# Antibody Fv substitutions against a DUF465 protein

The target is a DUF465 domain-containing protein from Rhizobiaceae.

Target sequence: MDLAKLRDNHQQKLNEYEHQLQHMEENETKHFRQEGGGPLADITEEIKAEYRRHIQTYAAIIAEIDAILGV

Starting Fv, numbered sequentially along each chain: VH: QVQLVESGPALVKPTQTLTLTCSFSGFSASSKPLSASWIRQPPGKALEWLALIIALDYKFYSSSLKTRLTISKDTSKSQVVLTMTNMDPVDTATYYCARLLVEQRQRPPIFLLWGRGTLVTVSS VL: QPVLTQPPSASGTPGQRVTISCSGSSSNIGSIHVSWYQQVPGTAPKLLIYGNNNRASGVPDRFSGSKSATSASLAISGLQSEDEADYYCAAFDVSGDLRLVFGGGTKLTVL

Predicted complex (target, then binder):
């Protein structure tokens, strides 16, 4: 098992989520959902919250691996 | 507070398979991985590490016992399970589960919080 | 054979300072944080020191930890009768497959 490679892969995913969240905030990007032929619902804050939860999860995994490896 | 409780105590006959369950009460899976280790202690002897399960279900075993050990977790039940095959009287010990915890900061430290332990006796 | 070496016993009188050593290698203590556990006879181990030198919640100031090169040390000042217990150091080892290693334990007697 190569924990260092695993750590790097998760850091990459964390960086991607942080970049996407920053892009959404800087460009005021909006996201919508439509169910059937109904009205568009603005789900932008739901998407941002999901990205923040992923960031927290990856950060926790990385912290555990770093603690194990002494870095 | 999170509490750890091992199943048991257990009386097992030689050659039988031991299954131990560690239950975590008060655990919230939303913020931290459920990571745990099993450690045993024969009467009057030192602690002996058996197995570890960490984030993403990566698993590590004592090299001398790895062919006899399986560790798994069930996040929905907040449980970690150890299975040890082909039990022998020399395996008589108190078996501990311990939660692996990390303090998130620069150069994060890692440590164990221990359950109460459960006695496993192997005899005919 | 434990990967981390501790003296099998140590002793002191009330009020004195005692140190317990833990000797390892570059693949464990030399690169990875050390933790210390106290085990009072008949009870489960309890965290004393983590991250080499941080006291766990509720642990008195008279307990301290340090690390130098591939060795760690637990110091107990102002020794008290309730300090009589077994003490274990622990660290991860990365010399092969990952493992969690413990010292052989030190039985501390308060005279």
């Amino acid at each position: 098992m190569d924990l260092a490679k695993l750590r790097d892969n998760h850091q990459q995913k964390l960086n991607e989520y942080e970049h996407q969240l920053q892009h959404m905030e800087e460009n005021e990007t909006k996201h919508f959902r439509q169910e059937g032929g109904g009205p568009l619902a603005d789900i932008t804050e739901e998407i941002k919250a999901e990205y923040r939860r992923h960031i927290q999860t990856y950060a926790a995994i990385i912290a555990e691996i770093d603690a194990i490896l002494g870095v | 507070q999170v509490q750890l409780v091992e199943s048991g105590p257990a009386l097992v006959k030689p050659t039988q398979t031991l299954t131990l369950t560690c239950s975590f009460s008060g655990f919230s899976a939303s913020s931290k991985p459920l990571s745990a280790s099993w450690i045993r202690q024969p009467p009057g002897k030192a602690l002996e590490w058996l197995a570890l399960i960490i984030a993403l279900d990566y698993k590590f075993y004592s090299s001398s016992l790895k062919t006899r050990l399986t560790i798994s977790k069930d996040t929905s039940k907040s449980q970690v399970v150890l299975t040890m095959t082909n039990m022998d009287p020399v395996d008589t010990a108190t078996y501990y589960c311990a939660r692996l915890l990390v303090e998130q900061r620069q150069r994060p430290p890692i440590f164990l919080l221990w359950g109460r332990g459960t006695l496993v006796t192997v005899s005919s | 054979q434990p990967v981390l070496t501790q003296p099998p016993s140590a002793s002191g009188t009330p009020g004195q300072r005692v140190t317990i050593s833990c000797s390892g290698s570059s693949s464990n203590i030399g690169s990875i944080h050390v933790s210390w556990y106290q085990q009072v006879p008949g009870t489960a181990p309890k965290l004393l020191i983590y991250g080499n030198n941080n006291r766990a919640s509720g642990v008195p100031d008279r307990f301290s930890g340090s690390k130098s090169a591939t060795s760690a040390s637990l110091a107990i000042s102002g020794l008290q009768s309730e300090d009589e217990a077994d003490y274990y150091c622990a660290a991860f080892d990365v010399s092969g497959d990952l493992r969690l290693v413990f010292g052989g334990g030190t039985k501390l007697t308060v005279l």

All structures and binding effects here are computed, not measured, and may be mistaken.

## 1. Heavy S35K, Q104Y, I110V and light S31W

Predicted affinity decreases sharply with these four substitutions. In the parent, here the starting Fv, heavy S35 hydrogen-bonds to target E64 and heavy I110 rests against target A67 and I68. The other two positions only graze the target. The mutant cannot be placed reliably, so the damage is hard to assign.

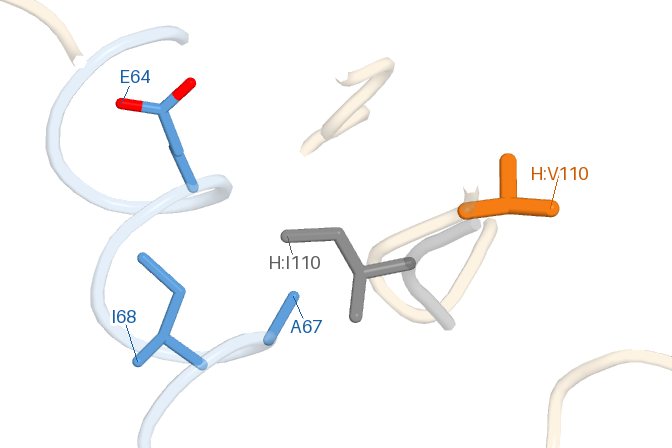
Heavy I110V, overlaid on the parent's pose, near target E64, A67 and I68 (old side chain gray, new orange, target blue). Throughout, dashed lines are the polar contacts of just the one model drawn; the text follows the consensus of the predictions, so the two can differ.

## 2. Light I32M

Light I32M leaves predicted affinity essentially unchanged. Isoleucine in this CDR-L1 position touches target L69, while the longer, flexible methionine also reaches I68 and G70. The wider contact brings no evident benefit, and the parent stays.

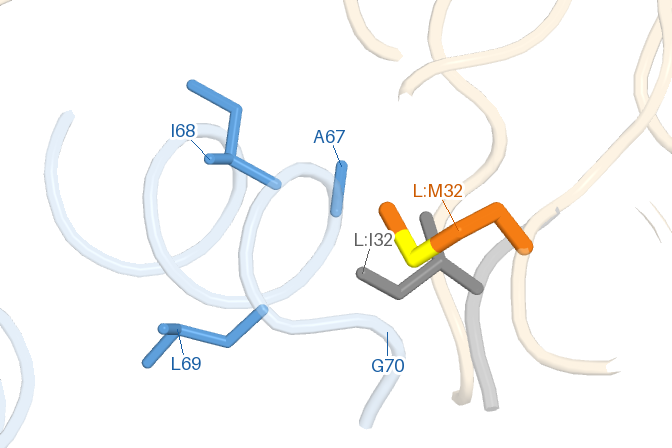
Light I32M beside target A67, I68, L69 and G70.

## 3. Heavy P33R, I54S, I110G and light F92I

This combination causes a large decrease in predicted affinity. Heavy I54, heavy I110 and light F92 all contact target I68 in the parent, and all become smaller. Stripping that hydrophobic cover is a plausible cause, although heavy P33R also adds charge and the mutant's pose is uncertain.

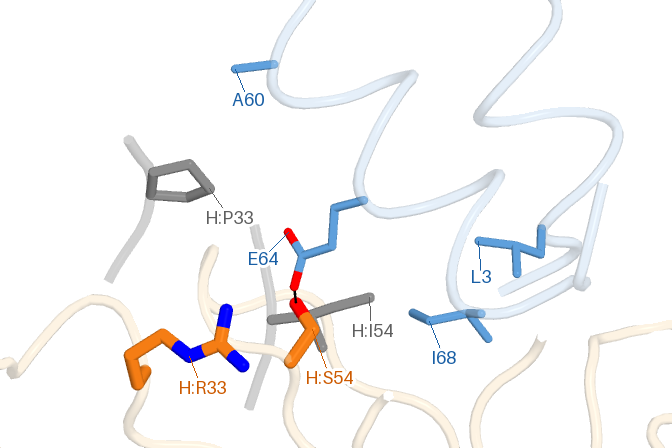
Heavy I54S and P33R with target L3, A60, E64 and I68.

## 4. Heavy I54E

With heavy I54E alone, predicted affinity decreases. The CDR-H2 isoleucine lies against target I68, and no dependable pose emerges for glutamate. A carboxylate probably suits neither that nonpolar neighbor nor the nearby acidic target E64.

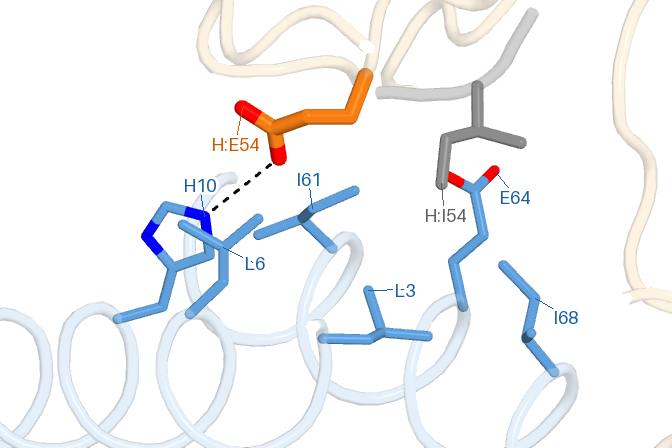
Heavy I54E with target L3, L6, H10, I61, E64 and I68.

## 5. Heavy Y58W

Predicted affinity holds steady for heavy Y58W. The CDR-H2 tyrosine covers target M1 and L6. Tryptophan adds D2 and L3, and heavy L56 now reaches target L6. This patch seems to accept either aromatic ring, and the parent keeps tyrosine.

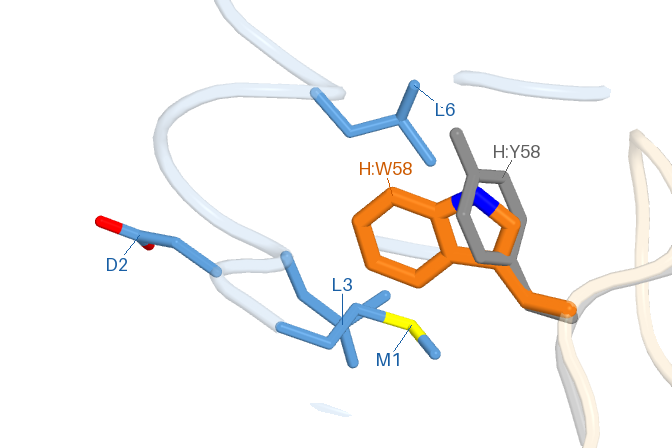
Heavy Y58W against target M1, D2, L3 and L6.

## 6. Heavy S35A, A55Y, L56Q and Y58W

Together these substitutions decrease predicted affinity greatly, and the modelled binding position is unreliable. Heavy Y58W is tolerated alone, so suspicion falls on the others. Heavy S35A removes the hydroxyl that bonds to target E64, A55Y may crowd target I61, and L56Q replaces a hydrophobic partner of target H10 and I61 with an amide.

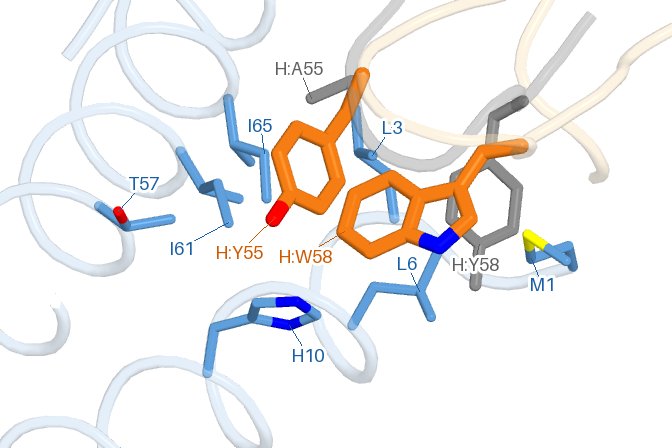
Heavy Y58W and A55Y near target M1, L3, L6, H10, T57, I61 and I65.

## 7. Heavy I54N, R107Y and light I32K, V94R

The mutant shows a steep decrease in predicted affinity. Heavy R107 originally touches target V71. The other substitutions put polar or charged groups where hydrophobic ones meet target I68 and L69. That mismatch may explain the loss, but the mutant has no trustworthy pose to inspect.

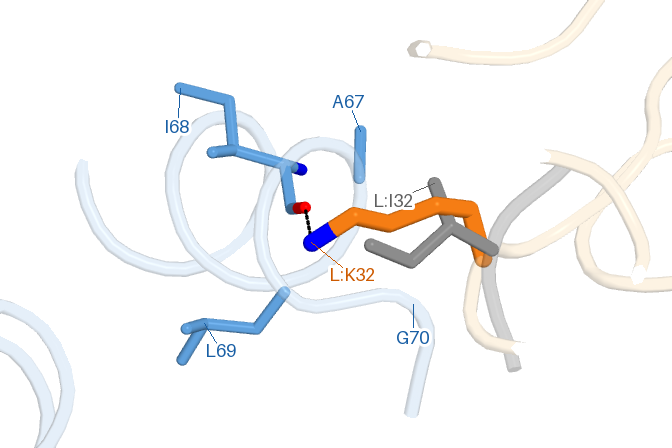
Light I32K near target A67, I68, L69 and G70.

## 8. Heavy K32P

Heavy K32P increases predicted affinity and becomes the parent. Neither lysine nor proline makes lasting contact with the target, so contacts do not explain the gain. Proline restricts the backbone and might steady CDR-H1, which carries heavy S35.

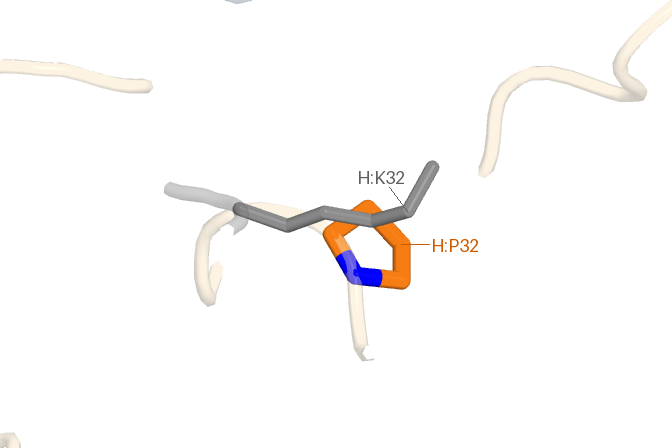
Heavy K32P, with no target residue close enough to draw.

## 9. Heavy S35G

Predicted affinity decreases when heavy S35 becomes glycine. A backbone hydrogen bond to target E64 replaces the serine's bond, and heavy V102 loses contact with E64. The backbone appears to be a poor stand-in for the hydroxyl.

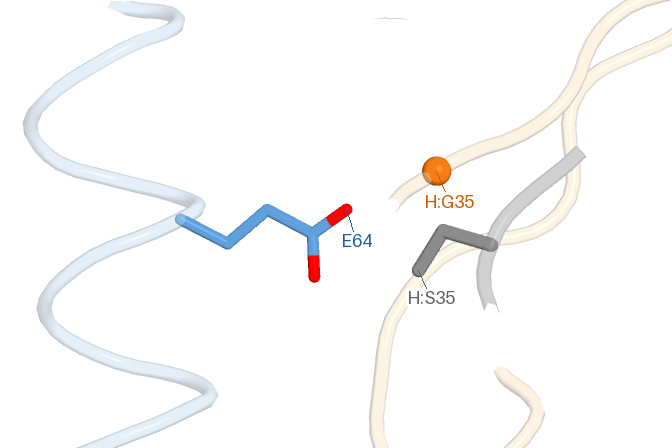
Heavy S35G beside target E64.

## 10. Heavy S35Y

For heavy S35Y, predicted affinity decreases dramatically. No convincing pose remains. Tyrosine has a hydroxyl too, but carries it on a bulky ring that probably cannot fit where serine meets target E64.

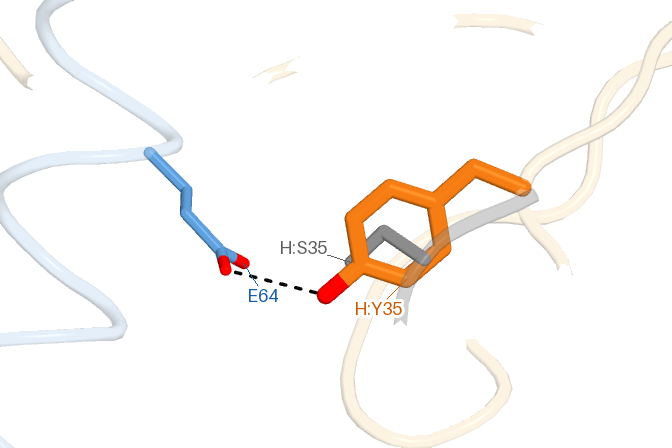
Heavy S35Y beside target E64.

## 11. Light I32L

Light I32L decreases predicted affinity. In the current parent, isoleucine touches both target I68 and L69, whereas leucine keeps only L69. The two are equal in size, so the different branching may be what costs the contact.

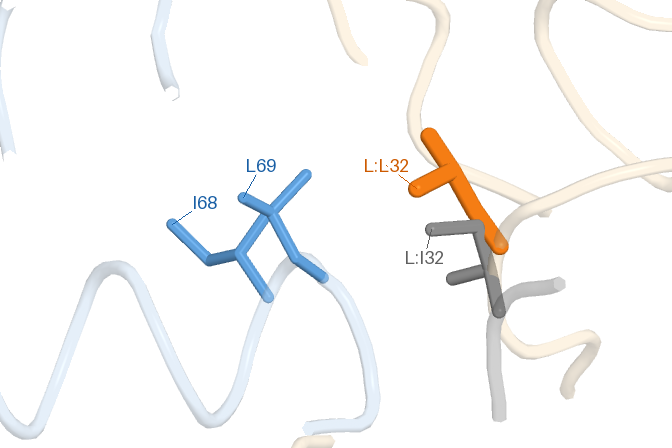
Light I32L next to target I68 and L69.

## 12. Heavy S35L

Leucine at heavy 35 gives a decrease in predicted affinity. It touches target E64 but offers no side-chain hydrogen bond, and heavy I54 and V102 both lose contact with E64. With the glycine and tyrosine results, this suggests the position needs to be both small and polar.

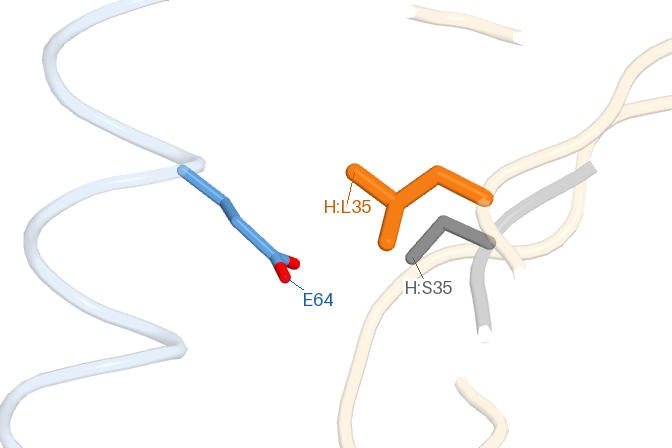
Heavy S35L beside target E64.

## 13. Heavy P108L

Heavy P108L makes little difference to predicted affinity and is not kept. Both residues only brush target A67. Elsewhere in CDR-H3, heavy P109 gains A67 while I110 loses A67 and I68, and heavy I54 in CDR-H2 loses target E64. These contacts seem able to shift at little cost.

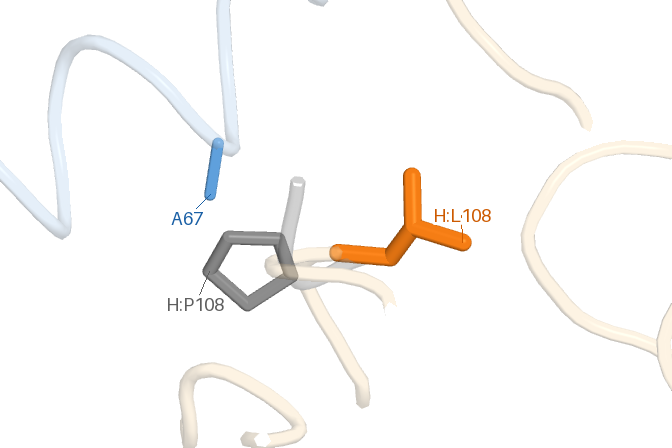
Heavy P108L near target A67.

## 14. Heavy A55L

Predicted affinity increases with heavy A55L, which is carried forward. The CDR-H2 alanine touches target I61 and bonds to target E64 through its backbone. Leucine keeps both and adds side-chain contact with A60 and E64. It likely fills spare room along the helix without disturbing the hydrogen bond.

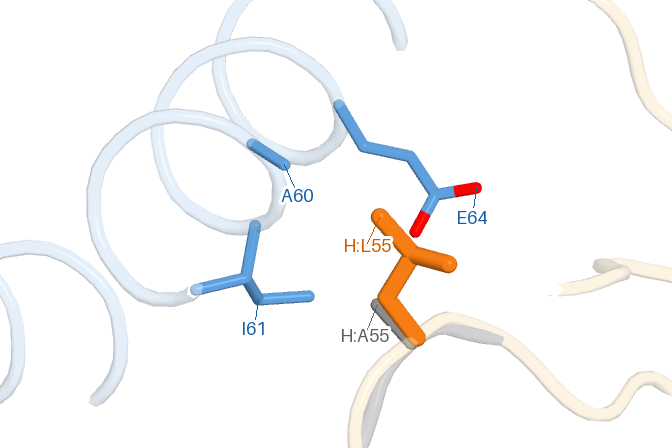
Heavy A55L against target A60, I61 and E64.

## 15. Heavy L55V, F60L, L100I and light F92Y

Although chemically conservative, these substitutions decrease predicted affinity. Heavy V55 keeps its backbone bond but trades target A60 for I65. Heavy L60 loses the phenylalanine's contact with target M1, heavy I100 loses a faint one with target E64, and light Y92 still meets target I68. Neighboring contacts also shift. A looser CDR-H2 fit may be responsible, but no substitution is isolated.

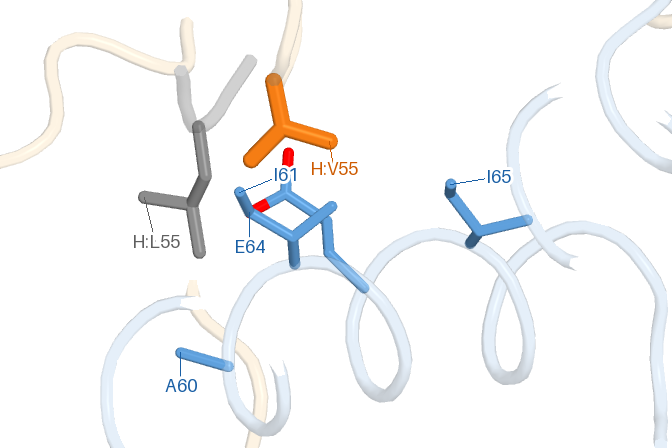
Heavy L55V with target A60, I61, E64 and I65.

## 16. Heavy S35D, Y58R and light I32V, F92P

A large decrease in predicted affinity follows, and the mutant's placement is uncertain. Heavy S35D puts an acid at the position facing target E64, inviting repulsion. Heavy Y58R removes a ring that covers target M1, L6 and H10 and now hydrogen-bonds to H10. The light substitutions shrink the partners of target L69 and I68. Any of these could contribute.

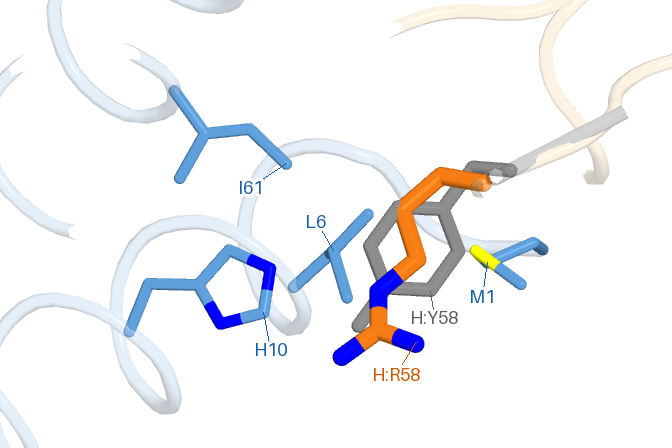
Heavy Y58R near target M1, L6, H10 and I61.

## 17. Heavy P108A, P109A and light I32L, N54I

Predicted affinity increases, and this mutant becomes the parent. Heavy A108 has less contact with target A67 than proline did, but A109 takes over target A67 and I68 from heavy I110. Heavy L100 settles against target E64 and I68, and heavy F60 reaches target L3. Light L32 retains target L69, while light 54 stays off the interface.

Removing two prolines may let CDR-H3 seat better, though no single substitution can be credited. Light I32L alone lowered predicted affinity in an earlier parent, so it may simply be tolerated here.

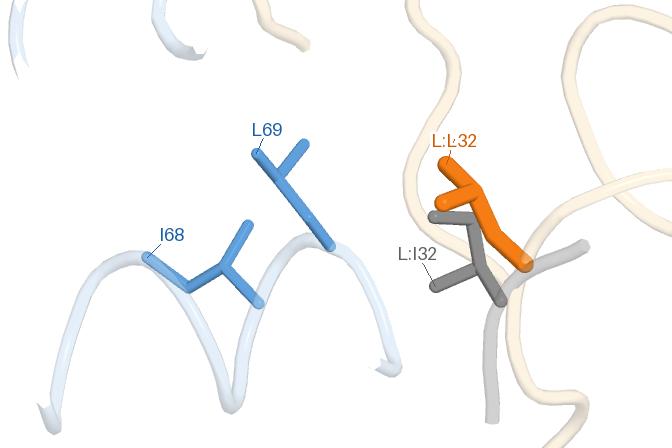
Light I32L next to target I68 and L69.

## 18. Heavy P33N

With heavy P33N, predicted affinity stays about level. Proline has no consistent target contact, and asparagine only skims target E64, apparently too lightly to matter. The parent is retained.

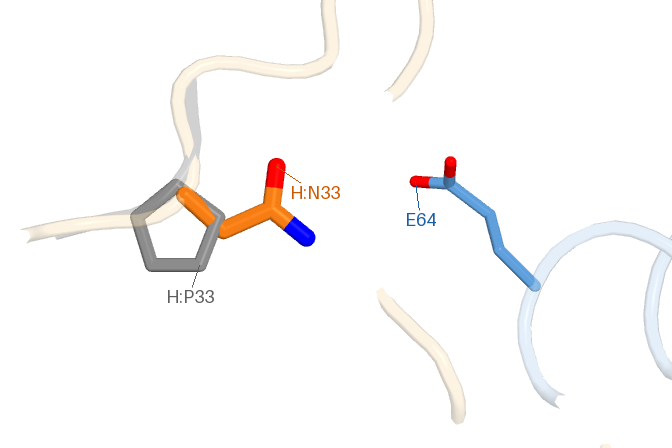
Heavy P33N near target E64.

## What the predictions favor

The best design is mutant 17, carrying heavy K32P, A55L, P108A and P109A with light I32L and N54I. Its predicted affinity is far above that of the starting Fv, with moderate confidence in the modelled interface.

Final sequence: VH: QVQLVESGPALVKPTQTLTLTCSFSGFSASSPPLSASWIRQPPGKALEWLALIILLDYKFYSSSLKTRLTISKDTSKSQVVLTMTNMDPVDTATYYCARLLVEQRQRAAIFLLWGRGTLVTVSS VL: QPVLTQPPSASGTPGQRVTISCSGSSSNIGSLHVSWYQQVPGTAPKLLIYGNNIRASGVPDRFSGSKSATSASLAISGLQSEDEADYYCAAFDVSGDLRLVFGGGTKLTVL

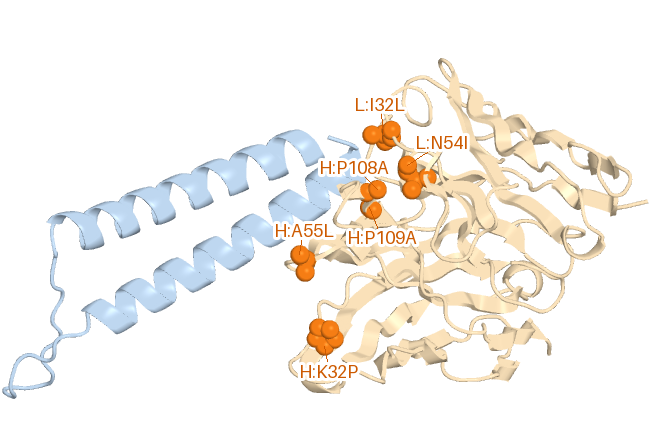
The final complex, with the target pale blue, the binder pale orange and side chains that differ from the start as orange spheres.

The predictions favor a mostly hydrophobic surface around a polar anchor at target E64. That glutamate takes hydrogen bonds from a small serine at heavy 35 and from the backbone of heavy 55. Aliphatic residues at heavy 54 to 56 cover target T57, A60 and I61, with leucine preferred over alanine at 55.

Target A67, I68 and L69 suit nonpolar partners: heavy L100, V102 and A109, and light L32, F92 and L98. At the target's N-terminus, aromatic heavy Y58 and F60 together cover M1, L3 and L6. Heavy Y58 also bonds to target H10, and light D97 to the backbone of target M1. Proline at heavy 32 is favored despite making no steady contact.

The models argue against glycine or bulky residues at heavy 35, an acid at heavy 54 and, less certainly, shrinking or charging several partners of target I68 and L69 at once.